# Shaping a nanobody against a Schaalia DUF2218 protein

The target was a DUF2218 domain-containing protein from an unclassified Schaalia, possibly just one domain of it.

Target sequence: MTITSTGTCATSRAARYSKQLVSHMSRRHGGEWDSEADRGYILFPTTRADLKCADDMMTITVEAEDEETATFLEDVIERHLVKFGAKDNLTMQWTRS

The starting binder was a 125-residue nanobody: QVQLVESGGGSVQAGGSLRLSCAASGKTDSIDNYGWFRQAPGKEREGVAALDIFFNKAYYADSVKGRFTVSLDNAKNTVYLQMNSLKPEDTALYYCAAWYYSTGTLGREGFVDYWGQGTQVTVSA

The site was mostly helical. One stretch of the target supplied His24, Met25, Arg27 and Arg28, followed by His29 in a loop. Another ran from Glu68 to Phe84, and a strand contributed Phe44. Numbering is sequential along each chain and follows no antibody scheme.

All structures and binding effects described here were computed, not measured. Each step changed the best design so far, the incumbent, and was compared with it.

## 1. D32E

The binder's Asp32, in CDR1, hydrogen-bonded to the target's His24. With D32E, the predicted association was favored over the starting design's, and the variant became the incumbent. Glu32 kept that bond, added a hydrogen bond to His80 and a salt bridge to Arg28, and packed against both. The extra methylene probably brought the carboxylate within reach of these partners.

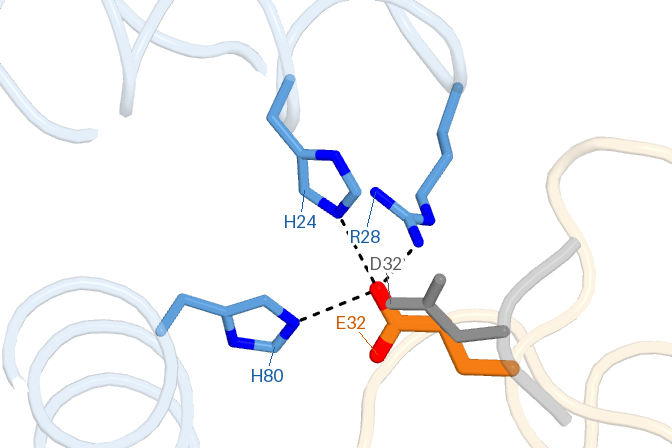
D32E beside the target's His24, Arg28 and His80, with the old side chain gray, the new one orange and target residues blue. Throughout, dashed lines are the polar contacts of just the one model drawn; the text follows the consensus of the predictions, so the two can differ.

## 2. Y101K

Tyr101, in the binder's CDR3, lay against the target's Met25, Arg28, His29, Phe44, Phe72 and Val76. With Y101K, the binder was predicted to rank far below the incumbent. No reliable pose emerged. A flexible, charged lysine presumably suited this largely hydrophobic patch poorly.

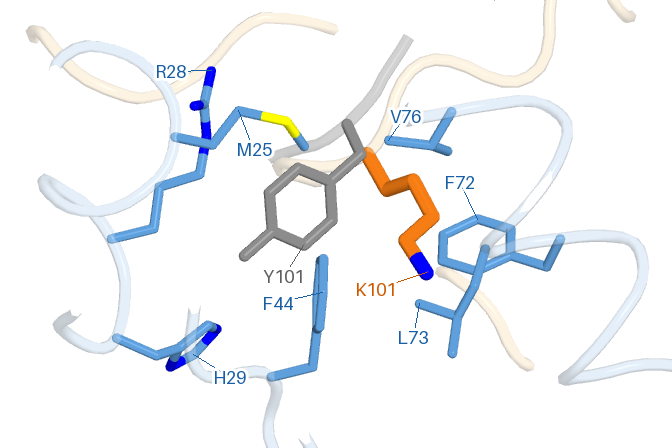
Y101K laid onto the earlier design's pose, among target residues including Met25, Phe44, Phe72 and Val76.

## 3. Y100K

The neighboring Tyr100 rested on the target's Arg28 and His29. The modelled outcome of Y100K was a large loss, and the binder could not be placed with confidence. Lysine likely gave up the ring's packing while bringing positive charge close to Arg28.

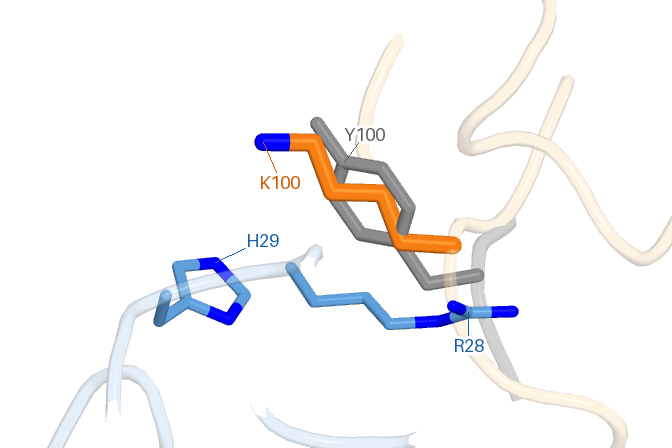
Y100K with the target's Arg28 and His29.

## 4. S30R, F54M and F111Y

The binder's Ser30 made a backbone hydrogen bond with the target's Arg28. Phe54, in CDR2, touched His24, His80, Lys83 and Phe84, while Phe111, in CDR3, touched Glu68 and Phe72. For this variant, we'd expect binding on par with the incumbent's, and it was not kept.

Arg30 sat against the like-charged Arg27, Met54 retained only His80 and Lys83, and Tyr111 met Pro45, Phe72 and Leu73. The binder's Tyr101 left Phe44 and Val76 for His24 and the backbone of Arg27 and Arg28. Gains and losses may have cancelled.

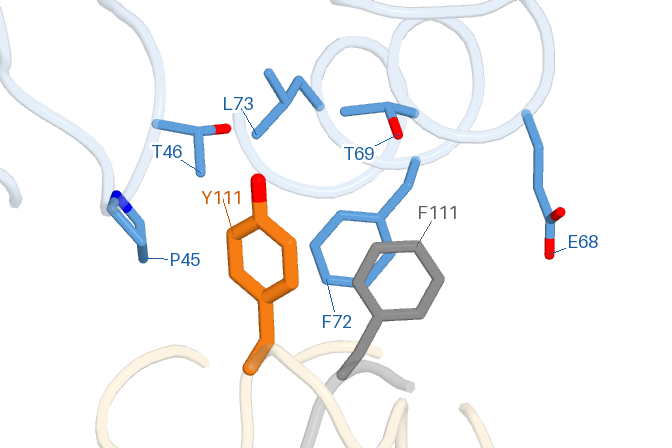
F111Y among target residues including Pro45, Glu68, Phe72 and Leu73.

## 5. G110L

Gly110, in CDR3, had no consistent contact with the target. G110L seemed inconsequential for predicted binding, so glycine stayed. Leucine reached the target's Glu68, but a hydrophobic group probably gained little beside an acidic one.

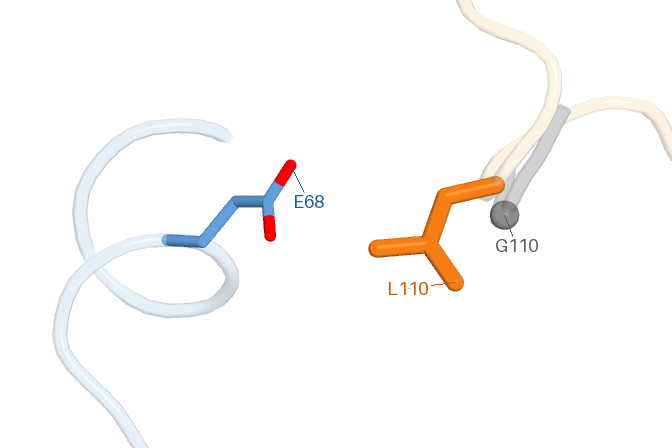
G110L with the target's Glu68.

## 6. Y101G

This change removed the binder's ring from the patch around the target's Met25, Phe44 and Val76. With Y101G, the computed association was strongly disfavored, and no dependable pose was found. Since glycine added no charge, lost packing or added loop flexibility was the likely cause.

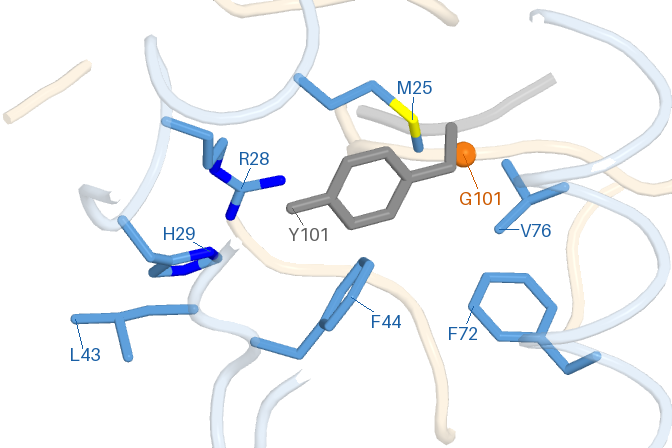
Y101G with target residues including Met25, Phe44, Phe72 and Val76.

## 7. S30N, E32Y and T103I

The binder's Ser30 contacted Arg28, Glu32 engaged His24, Arg28 and His80, and Thr103, in CDR3, leaned on Phe72. With these changes, the binder likely ranked far below the incumbent. Its predicted position was uncertain. Losing the Glu32 carboxylate was a plausible cause, though no change was tested alone.

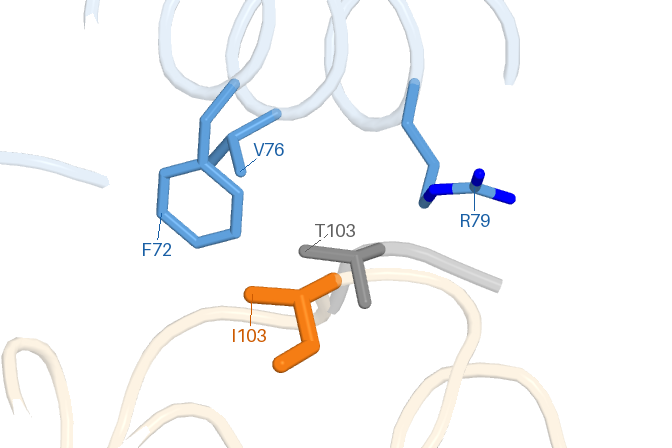
T103I with the target's Phe72, Val76 and Arg79.

## 8. S30D, R108P and G110A

The binder's Ser30 had its backbone bond with Arg28. In CDR3, Arg108 only grazed the target's Glu68, and Gly110 made no lasting contact. The predicted outcome was a large improvement, and all three changes were carried forward.

Asp30 kept the backbone bond, packed against Arg27 and Arg28, and formed a salt bridge with Arg27. Pro108 settled on Phe72, and Ala110 brushed Glu68. The binder's Tyr101 also gained His80, and Phe111 gained Thr69. Charge pairing and a stiffer CDR3 could both have helped, but the credit could not be divided.

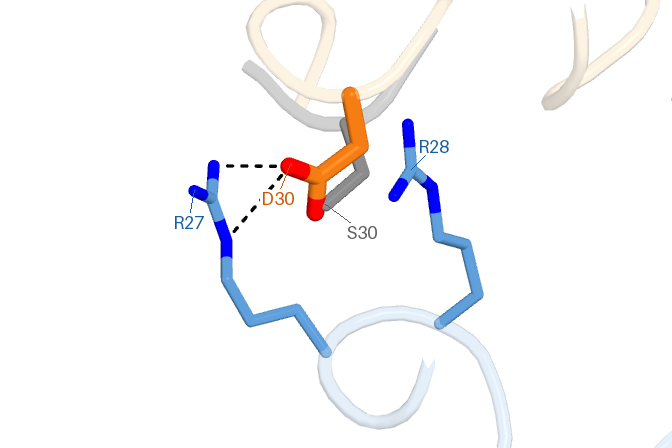
S30D with the target's Arg27 and Arg28.

## 9. F54G, Y100Q and S102D

The binder's Phe54 lay on His80 and Lys83, and Tyr100 on Arg28 and His29, each also making a backbone hydrogen bond. Ser102 hydrogen-bonded to the target's Arg79. For this variant, we'd expect much weaker binding than the incumbent's. No convincing pose emerged. Removing two rings may have outweighed any attraction between Asp102 and Arg79.

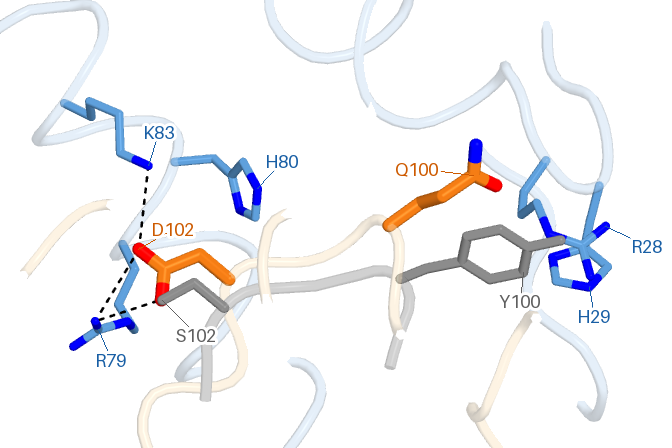
S102D and Y100Q with target residues including Arg28, His29 and Arg79.

## 10. F111Y

The binder's Phe111 now covered the target's Glu68, Thr69 and Phe72. On its own, F111Y appeared unfavorable to predicted binding. Tyrosine kept Phe72 and hydrogen-bonded to Thr69, but no longer packed against Glu68 or Thr69. The bond apparently did not repay that loss, which other changes or the different background may have masked in step 4.

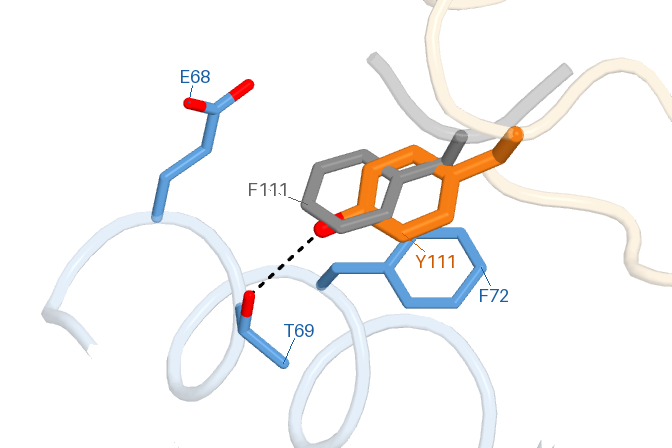
F111Y with the target's Glu68, Thr69 and Phe72.

## 11. T103S

The binder's Thr103 made only glancing contact with Phe72 and Arg79. With T103S, the modelled association was on par with the incumbent's, and threonine stayed. Serine packed on the target's Phe72, and the binder's Phe55 picked up His80. The threonine methyl evidently mattered little.

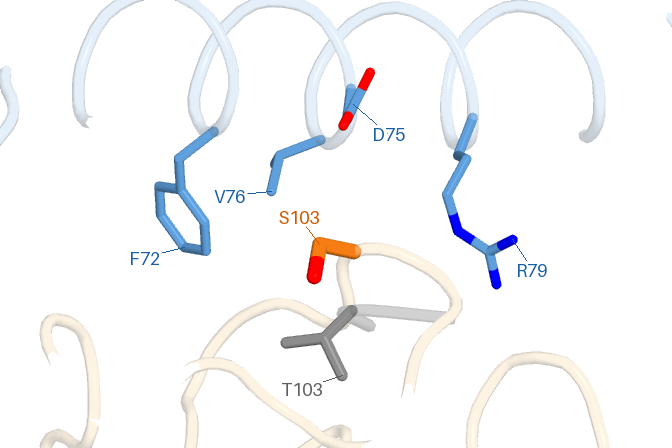
T103S with the target's Phe72, Asp75, Val76 and Arg79.

## 12. G107A

Gly107, in CDR3, had no persistent target contact. With G107A, the binder was predicted to rank far below the incumbent. Alanine made no steady contact either, yet Glu32 and Tyr101 lost their packing on the target's His80, and Tyr100 lost His29. The effect looked indirect: perhaps the loop needed a backbone shape that glycine adopts most easily.

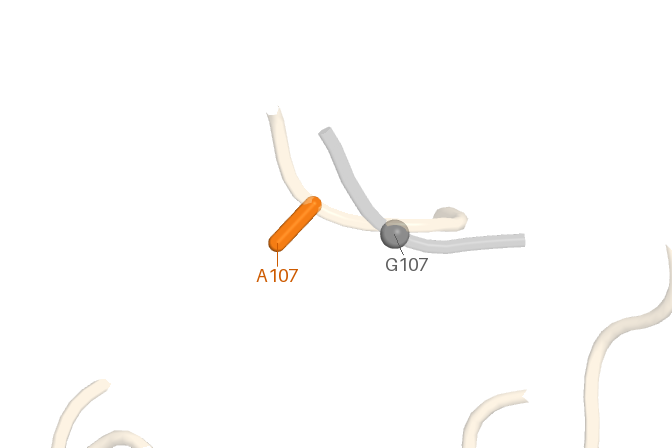
G107A, with no target residue close enough to draw.

## 13. E32D

The binder's Glu32 hydrogen-bonded to His24 and His80 and paired with Arg28. The computed outcome of E32D was a large loss, without a trustworthy pose. Aspartate had been accommodated in the starting design, but steps 1 and 13 together suggested that reach mattered as well as charge.

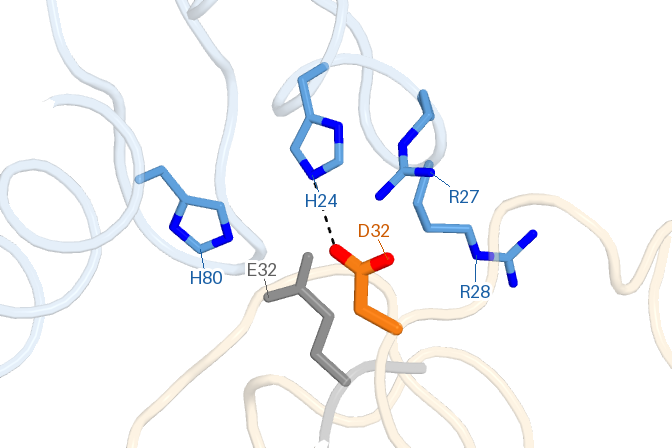
E32D with the target's His24, Arg27, Arg28 and His80.

## 14. E32R, Y100W and Y101V

The binder's Glu32 and Tyr100 both engaged the target's Arg28. Tyr101 hydrogen-bonded to the Met25 backbone and packed against Met25, Arg28, Phe44, Val76 and His80. For this variant, we'd expect weaker binding than the incumbent's.

Arg32 sat near the like-charged Arg27, Val101 scarcely reached Met25 and Val76, and Asp30 lost its packing and backbone bond. Trp100 spread over His24, Arg27 and Arg28, and Phe111 gained Phe44 and Pro45, which may have cushioned the loss.

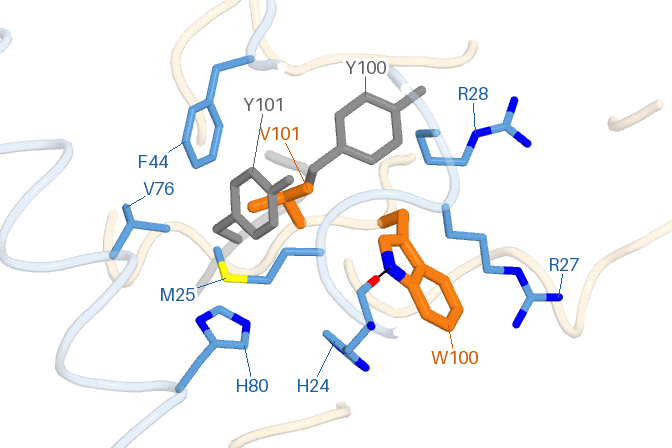
Y101V and Y100W with target residues including His24, Met25, Arg28 and Val76.

## 15. D30N, Y101W and F111T

The binder's Asp30 paired with Arg27, Tyr101 occupied the patch around Met25, and Phe111 covered Glu68, Thr69 and Phe72. Together, these changes seemed highly unfavorable to predicted binding. Asn30 kept only the backbone bond with Arg28, and Thr111 only Phe72. Trp101 retained much of the packing and added Phe72, but lost His80 and the Met25 hydrogen bond. Any of these could have contributed.

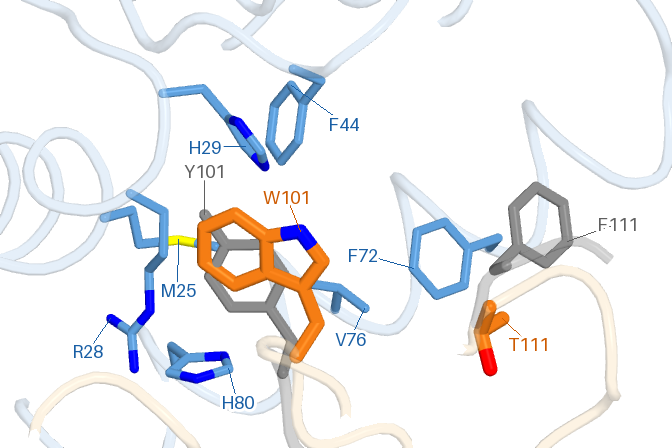
Y101W and F111T with target residues including Met25, Phe44, Phe72 and His80.

## 16. F111M

Here the binder's ring over Glu68, Thr69 and Phe72 was exchanged for a flexible hydrophobic chain. With F111M, the predicted association was strongly disfavored. Methionine touched only the target's Phe72, and the binder's Tyr101 lost His80. Hydrophobicity alone apparently could not replace a flat phenyl ring.

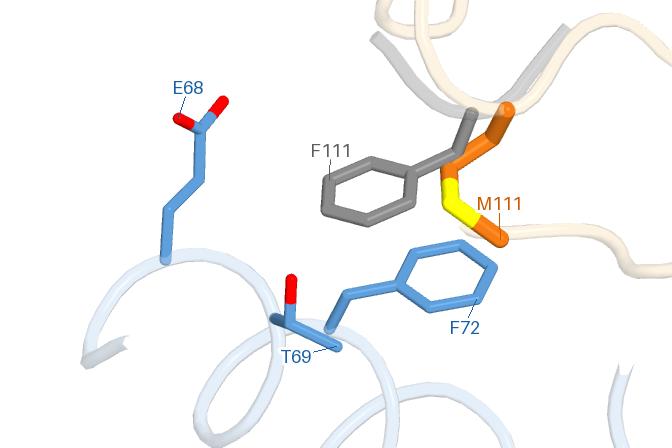
F111M with the target's Glu68, Thr69 and Phe72.

## 17. F55G

Phe55, in CDR2, rested against the target's Arg79. With F55G, the binder was predicted to rank above the incumbent, and the change was kept. Gly55 made no steady contact, so the contacts did not explain the gain. Glycine may have let CDR2 relax.

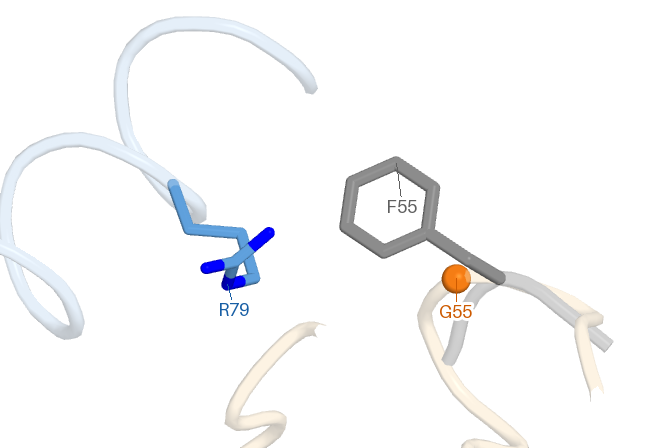
F55G with the target's Arg79.

## What the predictions favored

The best design came from step 17 and carried S30D, D32E, F55G, R108P and G110A. Its modelled interface was confident, and its predicted binding far better than the starting design's.

Final sequence: QVQLVESGGGSVQAGGSLRLSCAASGKTDDIENYGWFRQAPGKEREGVAALDIFGNKAYYADSVKGRFTVSLDNAKNTVYLQMNSLKPEDTALYYCAAWYYSTGTLGPEAFVDYWGQGTQVTVSA

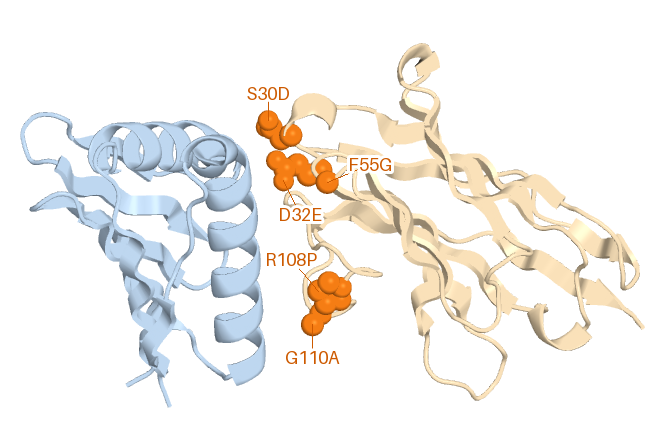
The final complex, with the target pale blue, the binder pale orange and side chains that differ from the start as orange spheres.

The predictions favored acidic CDR1 residues facing the target's basic helix. Glutamate at binder position 32 reached His24, Arg28 and His80, and aspartate at 30 paired with Arg27, although its benefit was never isolated.

Aromatic residues carried much of the rest: Tyr100 on Arg28 and His29, Tyr101 among Met25, Phe44, Val76 and His80, and Phe111 across Glu68, Thr69 and Phe72. Phe54 covered His80, Lys83 and Phe84, though methionine was tolerated there in one combination. Pro108 added packing on Phe72, and position 103 accepted threonine or serine. Glycine was preferred at 55 and 107, probably for conformational reasons.

The predictions argued against lysine at 100 or 101, glycine at 101, shortening Glu32, replacing Phe111, and adding even a methyl at 107.